The target was kynurenine formamidase from an unclassified Chloroflexota bacterium.

Target sequence: MNFKELYDISVSLRPGLAVWPGDPSLELEKIGTISGGGVANITKILASAHTGTHMDAPVHFIDGATGIDQFSLDALVGTVYVLDFTHLDHHIGAADLDASGLPAGAERVLFKTTNSAIWDDPSEFHTDYIALAPDGAQWLVDRGIKLVGNDYLSIEQFEPSRPDTHYTLLGKKVVVVEGVDLRGIEPGEYTIFALPIKIKDADGAPARVLLGRN

Starting minibinder sequence: GRYKVKIKLFEISKNGYMAKLVAKLKSDEEITEEETAKLTEEAEKVKEEYEKEAEEKGEDVQFNLQEVKK

A model of the two together, with the target as the first chain:
Amino acid sequence: MNFKELYDISVSLRPGLAVWPGDPSLELEKIGTISGGGVANITKILASAHTGTHMDAPVHFIDGATGIDQFSLDALVGTVYVLDFTHLDHHIGAADLDASGLPAGAERVLFKTTNSAIWDDPSEFHTDYIALAPDGAQWLVDRGIKLVGNDYLSIEQFEPSRPDTHYTLLGKKVVVVEGVDLRGIEPGEYTIFALPIKIKDADGAPARVLLGRN
Amino acid sequence: GRYKVKIKLFEISKNGYMAKLVAKLKSDEEITEEETAKLTEEAEKVKEEYEKEAEEKGEDVQFNLQEVKK
């Protein structure tokens, strides 16, 4: 691969990173250390599958649906458009997507919003993040979008608390990427690599998400 | 050390997805660990009041406190 620019848009997983209310917090337990006389450093990781930069599988909201290890690889890697929604003070709807300049035939999209500034201090869970409204989710499905990502911990609006956006996207097997960090990323066209940990049948997984540009 | 402390109380539906913010406690100034423990104890009492009210109303919810030190 010969990208002139390569960006890591993943949030570091560390103790104290905010999680969705009620989800388990990240714990990193050293079960052996060289400094303590062991032959190796060994860490036990306990985390929600939906911690930090992560991806959702259809089974997250649809019982019996496919798990995180069953994505089509061509959905996970390819051309993506970073859309500039940094001027919005409302959830992204169909009208906003119509006005976005997203090319016809686009397959992957990321939303750059004011949410990205939250990553300057990610220890507090924010309830006022910009999300994708249900009519925006339907707009993406109608356009054949294969992957969508938001720059905070959920693509679903916090209030009113309803799973309509997730149902619409996951019901059509759209890959959902959450918790990306788009600080310093100019809107435009990139190649995305959205690669979740291959956890058998899981409802989601943490991911290392990269953007490349020539 | 000393930190500004904020504690948020969330009400969570039984299935864990639907959540709302119902209370917030914060320190105006940077406070010690001992003072933080007192604020945390106060937050636990507020949580208990919400739990009692939800039980009396027959609501099937849980409550979660999130503490942030800055």

All structures and effects on binding described here were computational predictions, and none was measured.

## Trial 1: K20→M and V68→E

The first trial made two mutations in the binder, K20→M on strand 2 and V68→E on strand 3. K20 only grazed the target's F158, while V68 rested against the target's E124. The pair was predicted to weaken binding greatly and was discarded. No reliable bound arrangement emerged. A glutamate beside E124 may have been repelled, although the mutation at position 20 could also have been responsible.

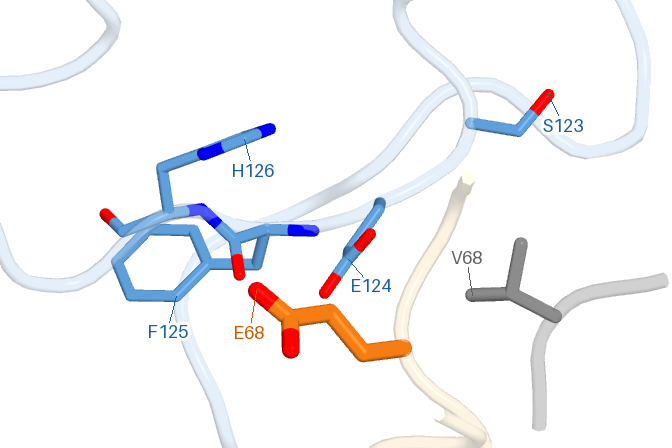
V68→E laid onto the earlier design's pose, with the old side chain in gray, the new one in orange and target residues S123, E124, F125 and H126 in blue. The close-ups each come from a single predicted structure, whose polar contacts are dashed; some don't hold up in repeat predictions, and the text doesn't count them.

## Trial 2: K20→F

K20→F alone put an aromatic ring in place of the lysine near the target's F158. Predicted affinity fell sharply, and the starting design was kept. The binder could not be placed with confidence, a loss that the faint original contact did not explain.

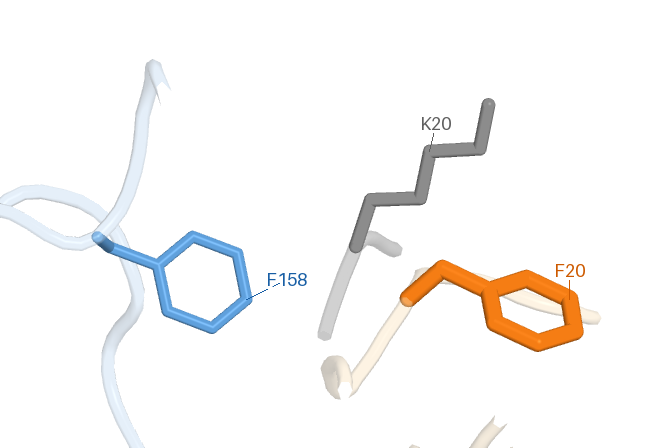
K20→F laid onto the earlier pose, near target F158.

## Trial 3: Y17→F and K70→R

Y17→F removed a hydroxyl from a binder loop, and K70→R exchanged basic residues on strand 3. Y17 had packed against the target's F61, E156 and H166, with hydrogen bonds to H166 and, through its own backbone, W20. K70 had formed salt bridges with the target's D121 and E124.

Together the mutations were predicted to be harmless but no improvement, so neither was adopted. R70 preserved the salt bridges, while F17 retained only the contacts with W20 and F61. The hydroxyl therefore seemed dispensable in this design.

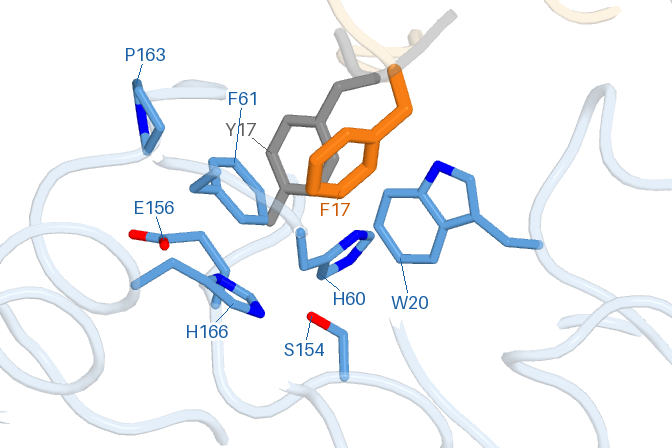
Y17→F among target residues including W20, F61, E156 and H166.

## Trial 4: F10→L

On strand 1, F10→L replaced a ring that lay against the target's P21, F125, T127 and F158. This variant was predicted to bind far worse and was dropped. It had no well-defined position on the target. Leucine is also hydrophobic, but it probably lacked the broad, flat face needed to cover this patch.

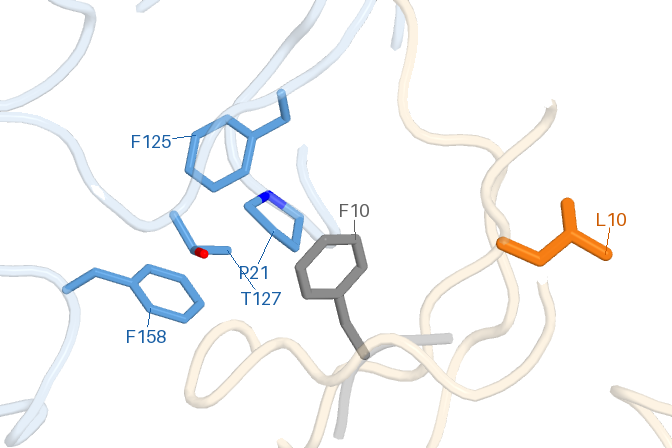
F10→L superimposed on the earlier pose, with target P21, F125, T127 and F158.

## Trial 5: K8→F and G16→D

K8→F on strand 1 was combined with G16→D in the loop. K8 had packed against the target's E124, formed a salt bridge with it and hydrogen-bonded to the backbone of F125. G16 had brushed the target's W20 and P21.

The combination was predicted to destabilize the complex severely and was rejected. No trustworthy pose remained to inspect. Losing the lysine's polar interactions or the glycine's backbone freedom could each have been costly.

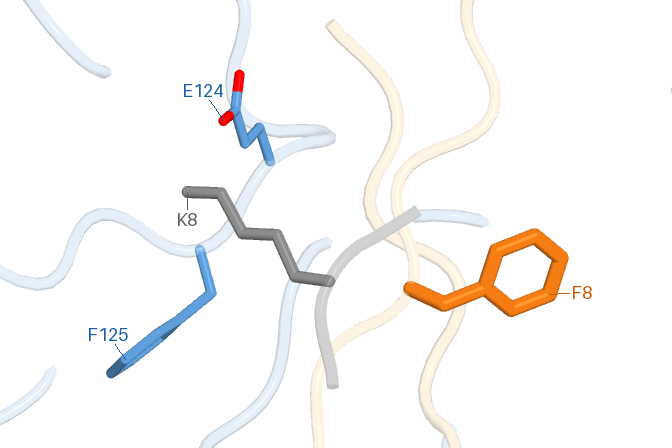
K8→F laid onto the earlier pose, beside target E124 and F125.

## Trial 6: K6→Q

K6→Q neutralized a strand 1 lysine that leaned on the target's E124 and formed a salt bridge with it. Predicted affinity decreased, so K6 stayed. The variant's placement was uncertain, but the result suggested that a positive charge here helped hold the acidic target loop.

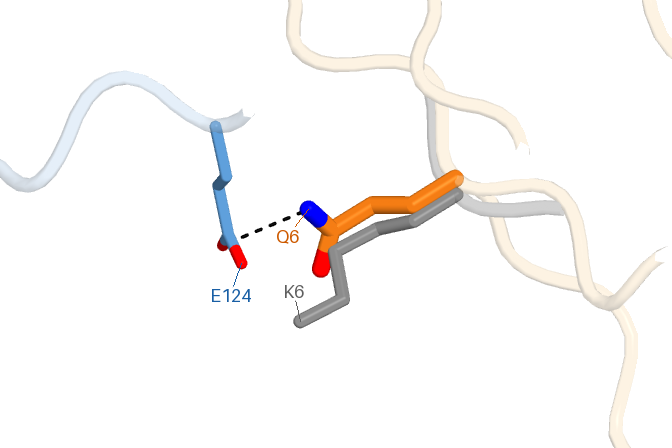
K6→Q next to target E124.

## Trial 7: M18→S and A19→P

M18→S and A19→P altered neighboring loop residues. M18 had touched the target's S161. A19 had contacted the target's P21 and F158, and its backbone had hydrogen-bonded to S161. The pair was predicted to strengthen binding, and this became the best design so far.

S18 packed against F158 and S161, hydrogen-bonded to the backbone of F158 and used its own backbone to bond with S161. P19 nestled against the target's W20, P21 and F158. Elsewhere in the binder, Y17 switched its backbone hydrogen bond from W20 to S161 and gained packing against the target's S161 and R162, while F10 lost touch with F158. Serine's hydrogen bonding and proline's rigidity may have settled the loop into a closer fit, though this trial did not separate their effects.

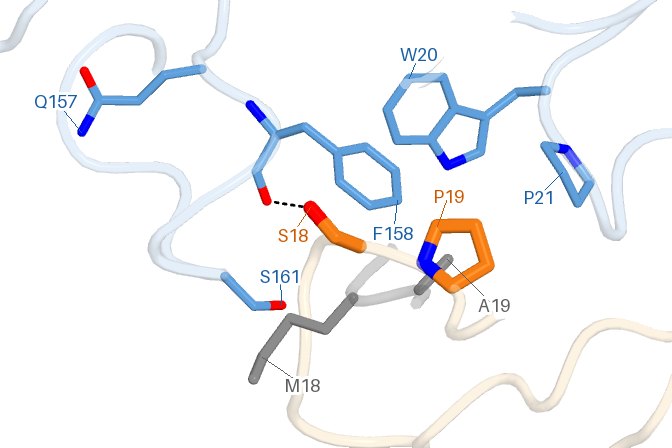
M18→S and A19→P with target W20, P21, Q157, F158 and S161.

## Trial 8: K8→Q and F10→W

K8→Q and F10→W were added to that design. K8 had engaged the target's E124 and the backbone of F125, and F10 by then lay against the target's P21 and F125. Predicted affinity increased, and both mutations were carried forward.

Q8 made a hydrogen bond to E124 in place of the salt bridge, and W10 reached the target's T127 as well as P21 and F125. The binder's I12 gained contact with the target's G22, while K6 kept its salt bridge to E124 but no longer packed there. The larger ring plausibly covered the patch better, but neither mutation was tested alone.

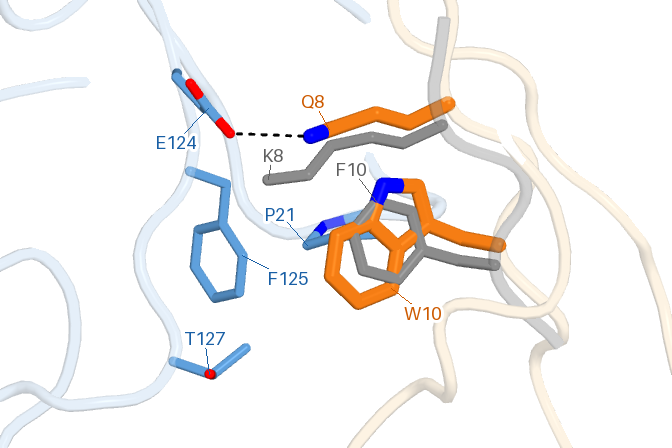
F10→W and K8→Q with target P21, E124, F125 and T127.

## Trial 9: S18→M

S18→M restored the original methionine, removing the serine that packed and hydrogen-bonded with the target's F158 and S161. Compared with the best design so far, the reversion was predicted to be very harmful, and serine was retained. M18 made only glancing contact with the target's P160, and the binder's Y17 lost a hydrogen bond it had acquired to the target's S154. With P19 present, the small polar serine apparently helped position the surrounding loop.

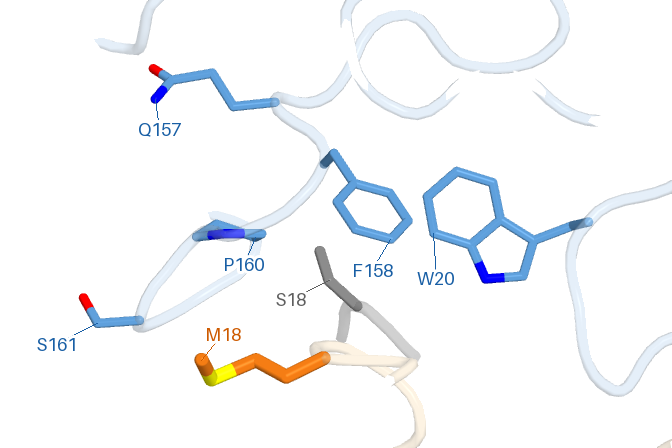
S18→M near target W20, Q157, F158, P160 and S161.

## Trial 10: S18→P

S18→P placed proline at the same site, where serine met the target's F158 and S161. A large drop in predicted affinity ruled it out. No convincing complex was obtained. Proline has neither a hydroxyl nor a backbone NH, so it probably could not reproduce serine's hydrogen bonding, and it may also have bent the loop.

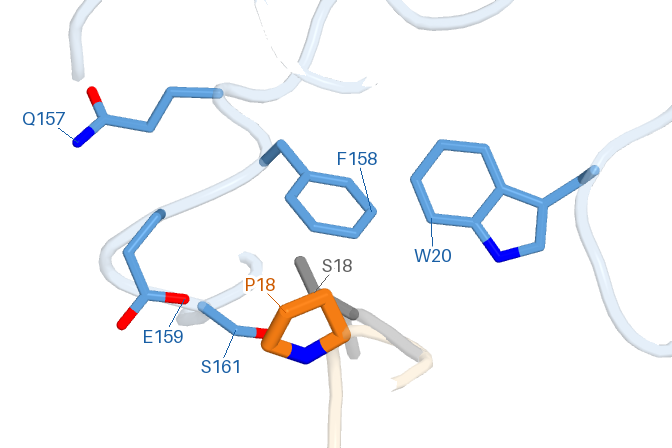
S18→P near target W20, Q157, F158, E159 and S161.

## Trial 11: P19→K and Q66→I

P19→K in the loop accompanied Q66→I on strand 3. P19 had sat against the target's W20, P21 and F158, while Q66 had touched P21 and hydrogen-bonded to the backbone of the target's V19. The variant was predicted to bind much worse and was set aside. Its binding mode was unresolved. Lysine may have suited the nonpolar surface poorly, and isoleucine's side chain could not supply the hydrogen bond.

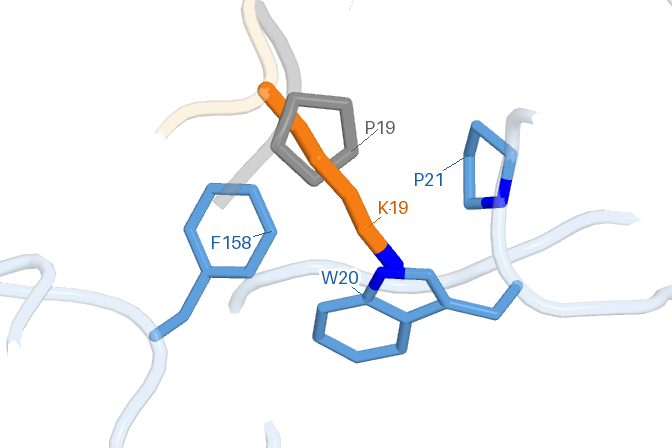
P19→K overlaid on the earlier pose, with target W20, P21 and F158.

## Trial 12: K6→R and Q66→T

K6→R changed the lysine paired with the target's E124, and Q66→T shortened the side chain that reached the target's V19 and P21. These mutations were predicted to destabilize the complex greatly, and neither was kept. Without a dependable pose, the cause remained unclear. Threonine may have been too short to reach V19, or arginine may have fitted poorly despite preserving the charge.

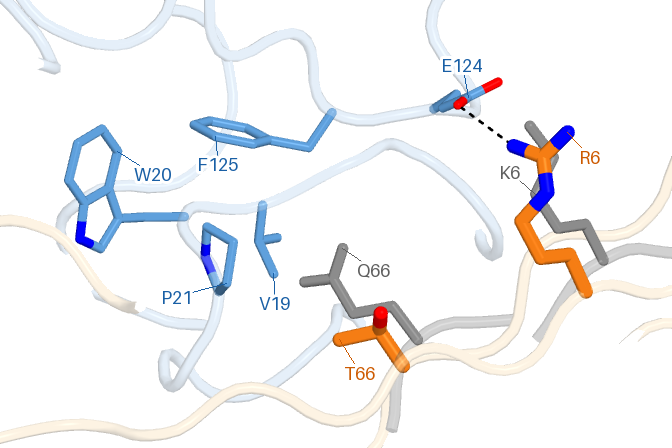
Q66→T and K6→R with target V19, W20, P21, E124 and F125.

## Trial 13: Y17→N

Y17→N replaced a tyrosine that contacted the target's W20, F61, E156, S161, P163 and H166, with hydrogen bonds to S154 and, through its backbone, S161. Predicted affinity decreased steeply, so tyrosine remained. The binder no longer had a clear docking position. Since phenylalanine had been tolerated in an earlier design, the aromatic ring was probably the main loss.

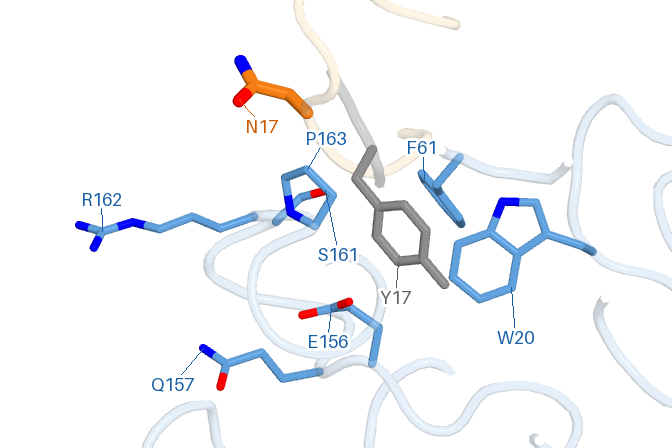
Y17→N among target residues including W20, F61, E156, S161 and P163.

## Trial 14: Q66→L

Q66→L changed only the glutamine that touched the target's P21 and bonded to the backbone of V19. It was predicted to weaken binding severely and was not retained. No credible pose resulted. Leucine is similar in size but nonpolar, which pointed to the hydrogen bond as important, consistent with the variants carrying isoleucine or the shorter threonine.

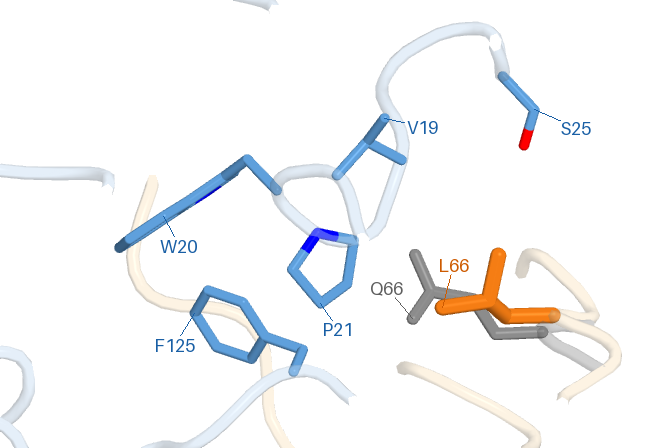
Q66→L near target V19, W20, P21, S25 and F125.

## Trial 15: N64→D

N64→D introduced a negative charge on strand 3, where asparagine lay against the target's G22 and hydrogen-bonded to its backbone. The mutation was predicted to be helpful and joined the best design so far. D64 made the same contacts, so these did not explain the gain. A carboxylate may simply have been a better acceptor for a backbone NH.

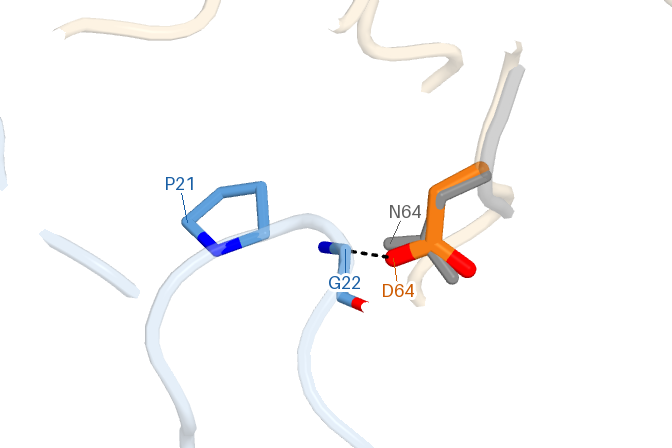
N64→D beside target P21 and G22.

## Trial 16: K6→P and K70→R

K6→P was paired with K70→R. K6 had formed a salt bridge with the target's E124, whereas K70 by then only skimmed the target's D121 and E124. The variant was predicted to bind far worse and was discarded.

P6 made no consistent contact, and the binder's Y17 lost its packing against the target's H166. R70 did form a salt bridge with D121, and the backbone of the binder's K69 bonded to the target's S123. Proline was the likelier cause, since it removed a charge and tends to disrupt strands, while R70 had been tolerated in trial 3.

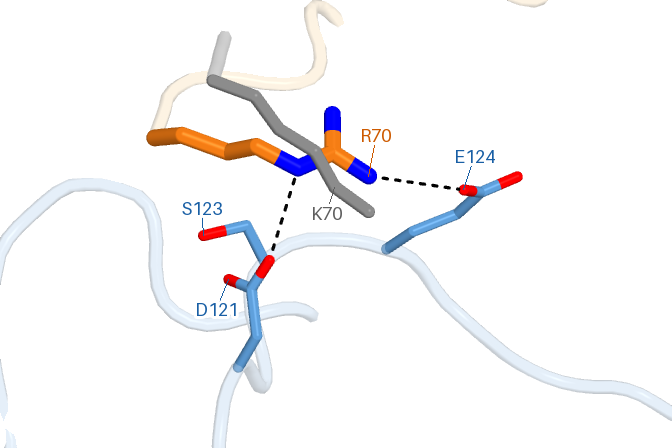
K70→R with target D121, S123 and E124.

## The final design

The best design overall came from trial 15 and carried K8→Q, F10→W, M18→S, A19→P and N64→D. It was predicted to bind far better than the starting design, with a confidently modelled interface.

Final sequence: GRYKVKIQLWEISKNGYSPKLVAKLKSDEEITEEETAKLTEEAEKVKEEYEKEAEEKGEDVQFDLQEVKK

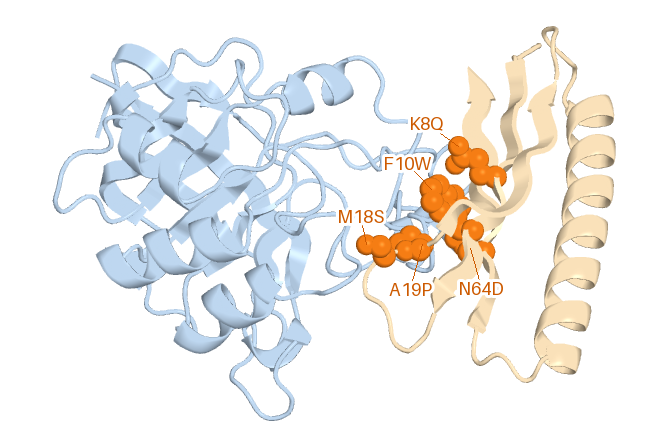
The whole final complex, with the target in pale blue, the binder in pale orange and the side chains that differ from the start as orange spheres.

The predictions favored large aromatic side chains at two binder positions: W10 against the target's P21, F125 and T127, and Y17 among its W20, F61, P163 and H166. Next to Y17, they favored a small hydrogen-bonding serine at 18 and proline at 19, fitted against the target's F158 and its surroundings.

Around this core, the preferred binder residues were polar. D64 and Q66 bonded to the target's backbone at G22 and V19, while a positive K6 and a hydrogen-bonding Q8 met its E124. The predictions argued against smaller nonaromatic residues at 10 or 17, methionine or proline at 18 beside P19, a nonpolar residue at 66 and loss of charge at 6. They also disfavored phenylalanine at binder position 20, even though the original lysine hardly met the target.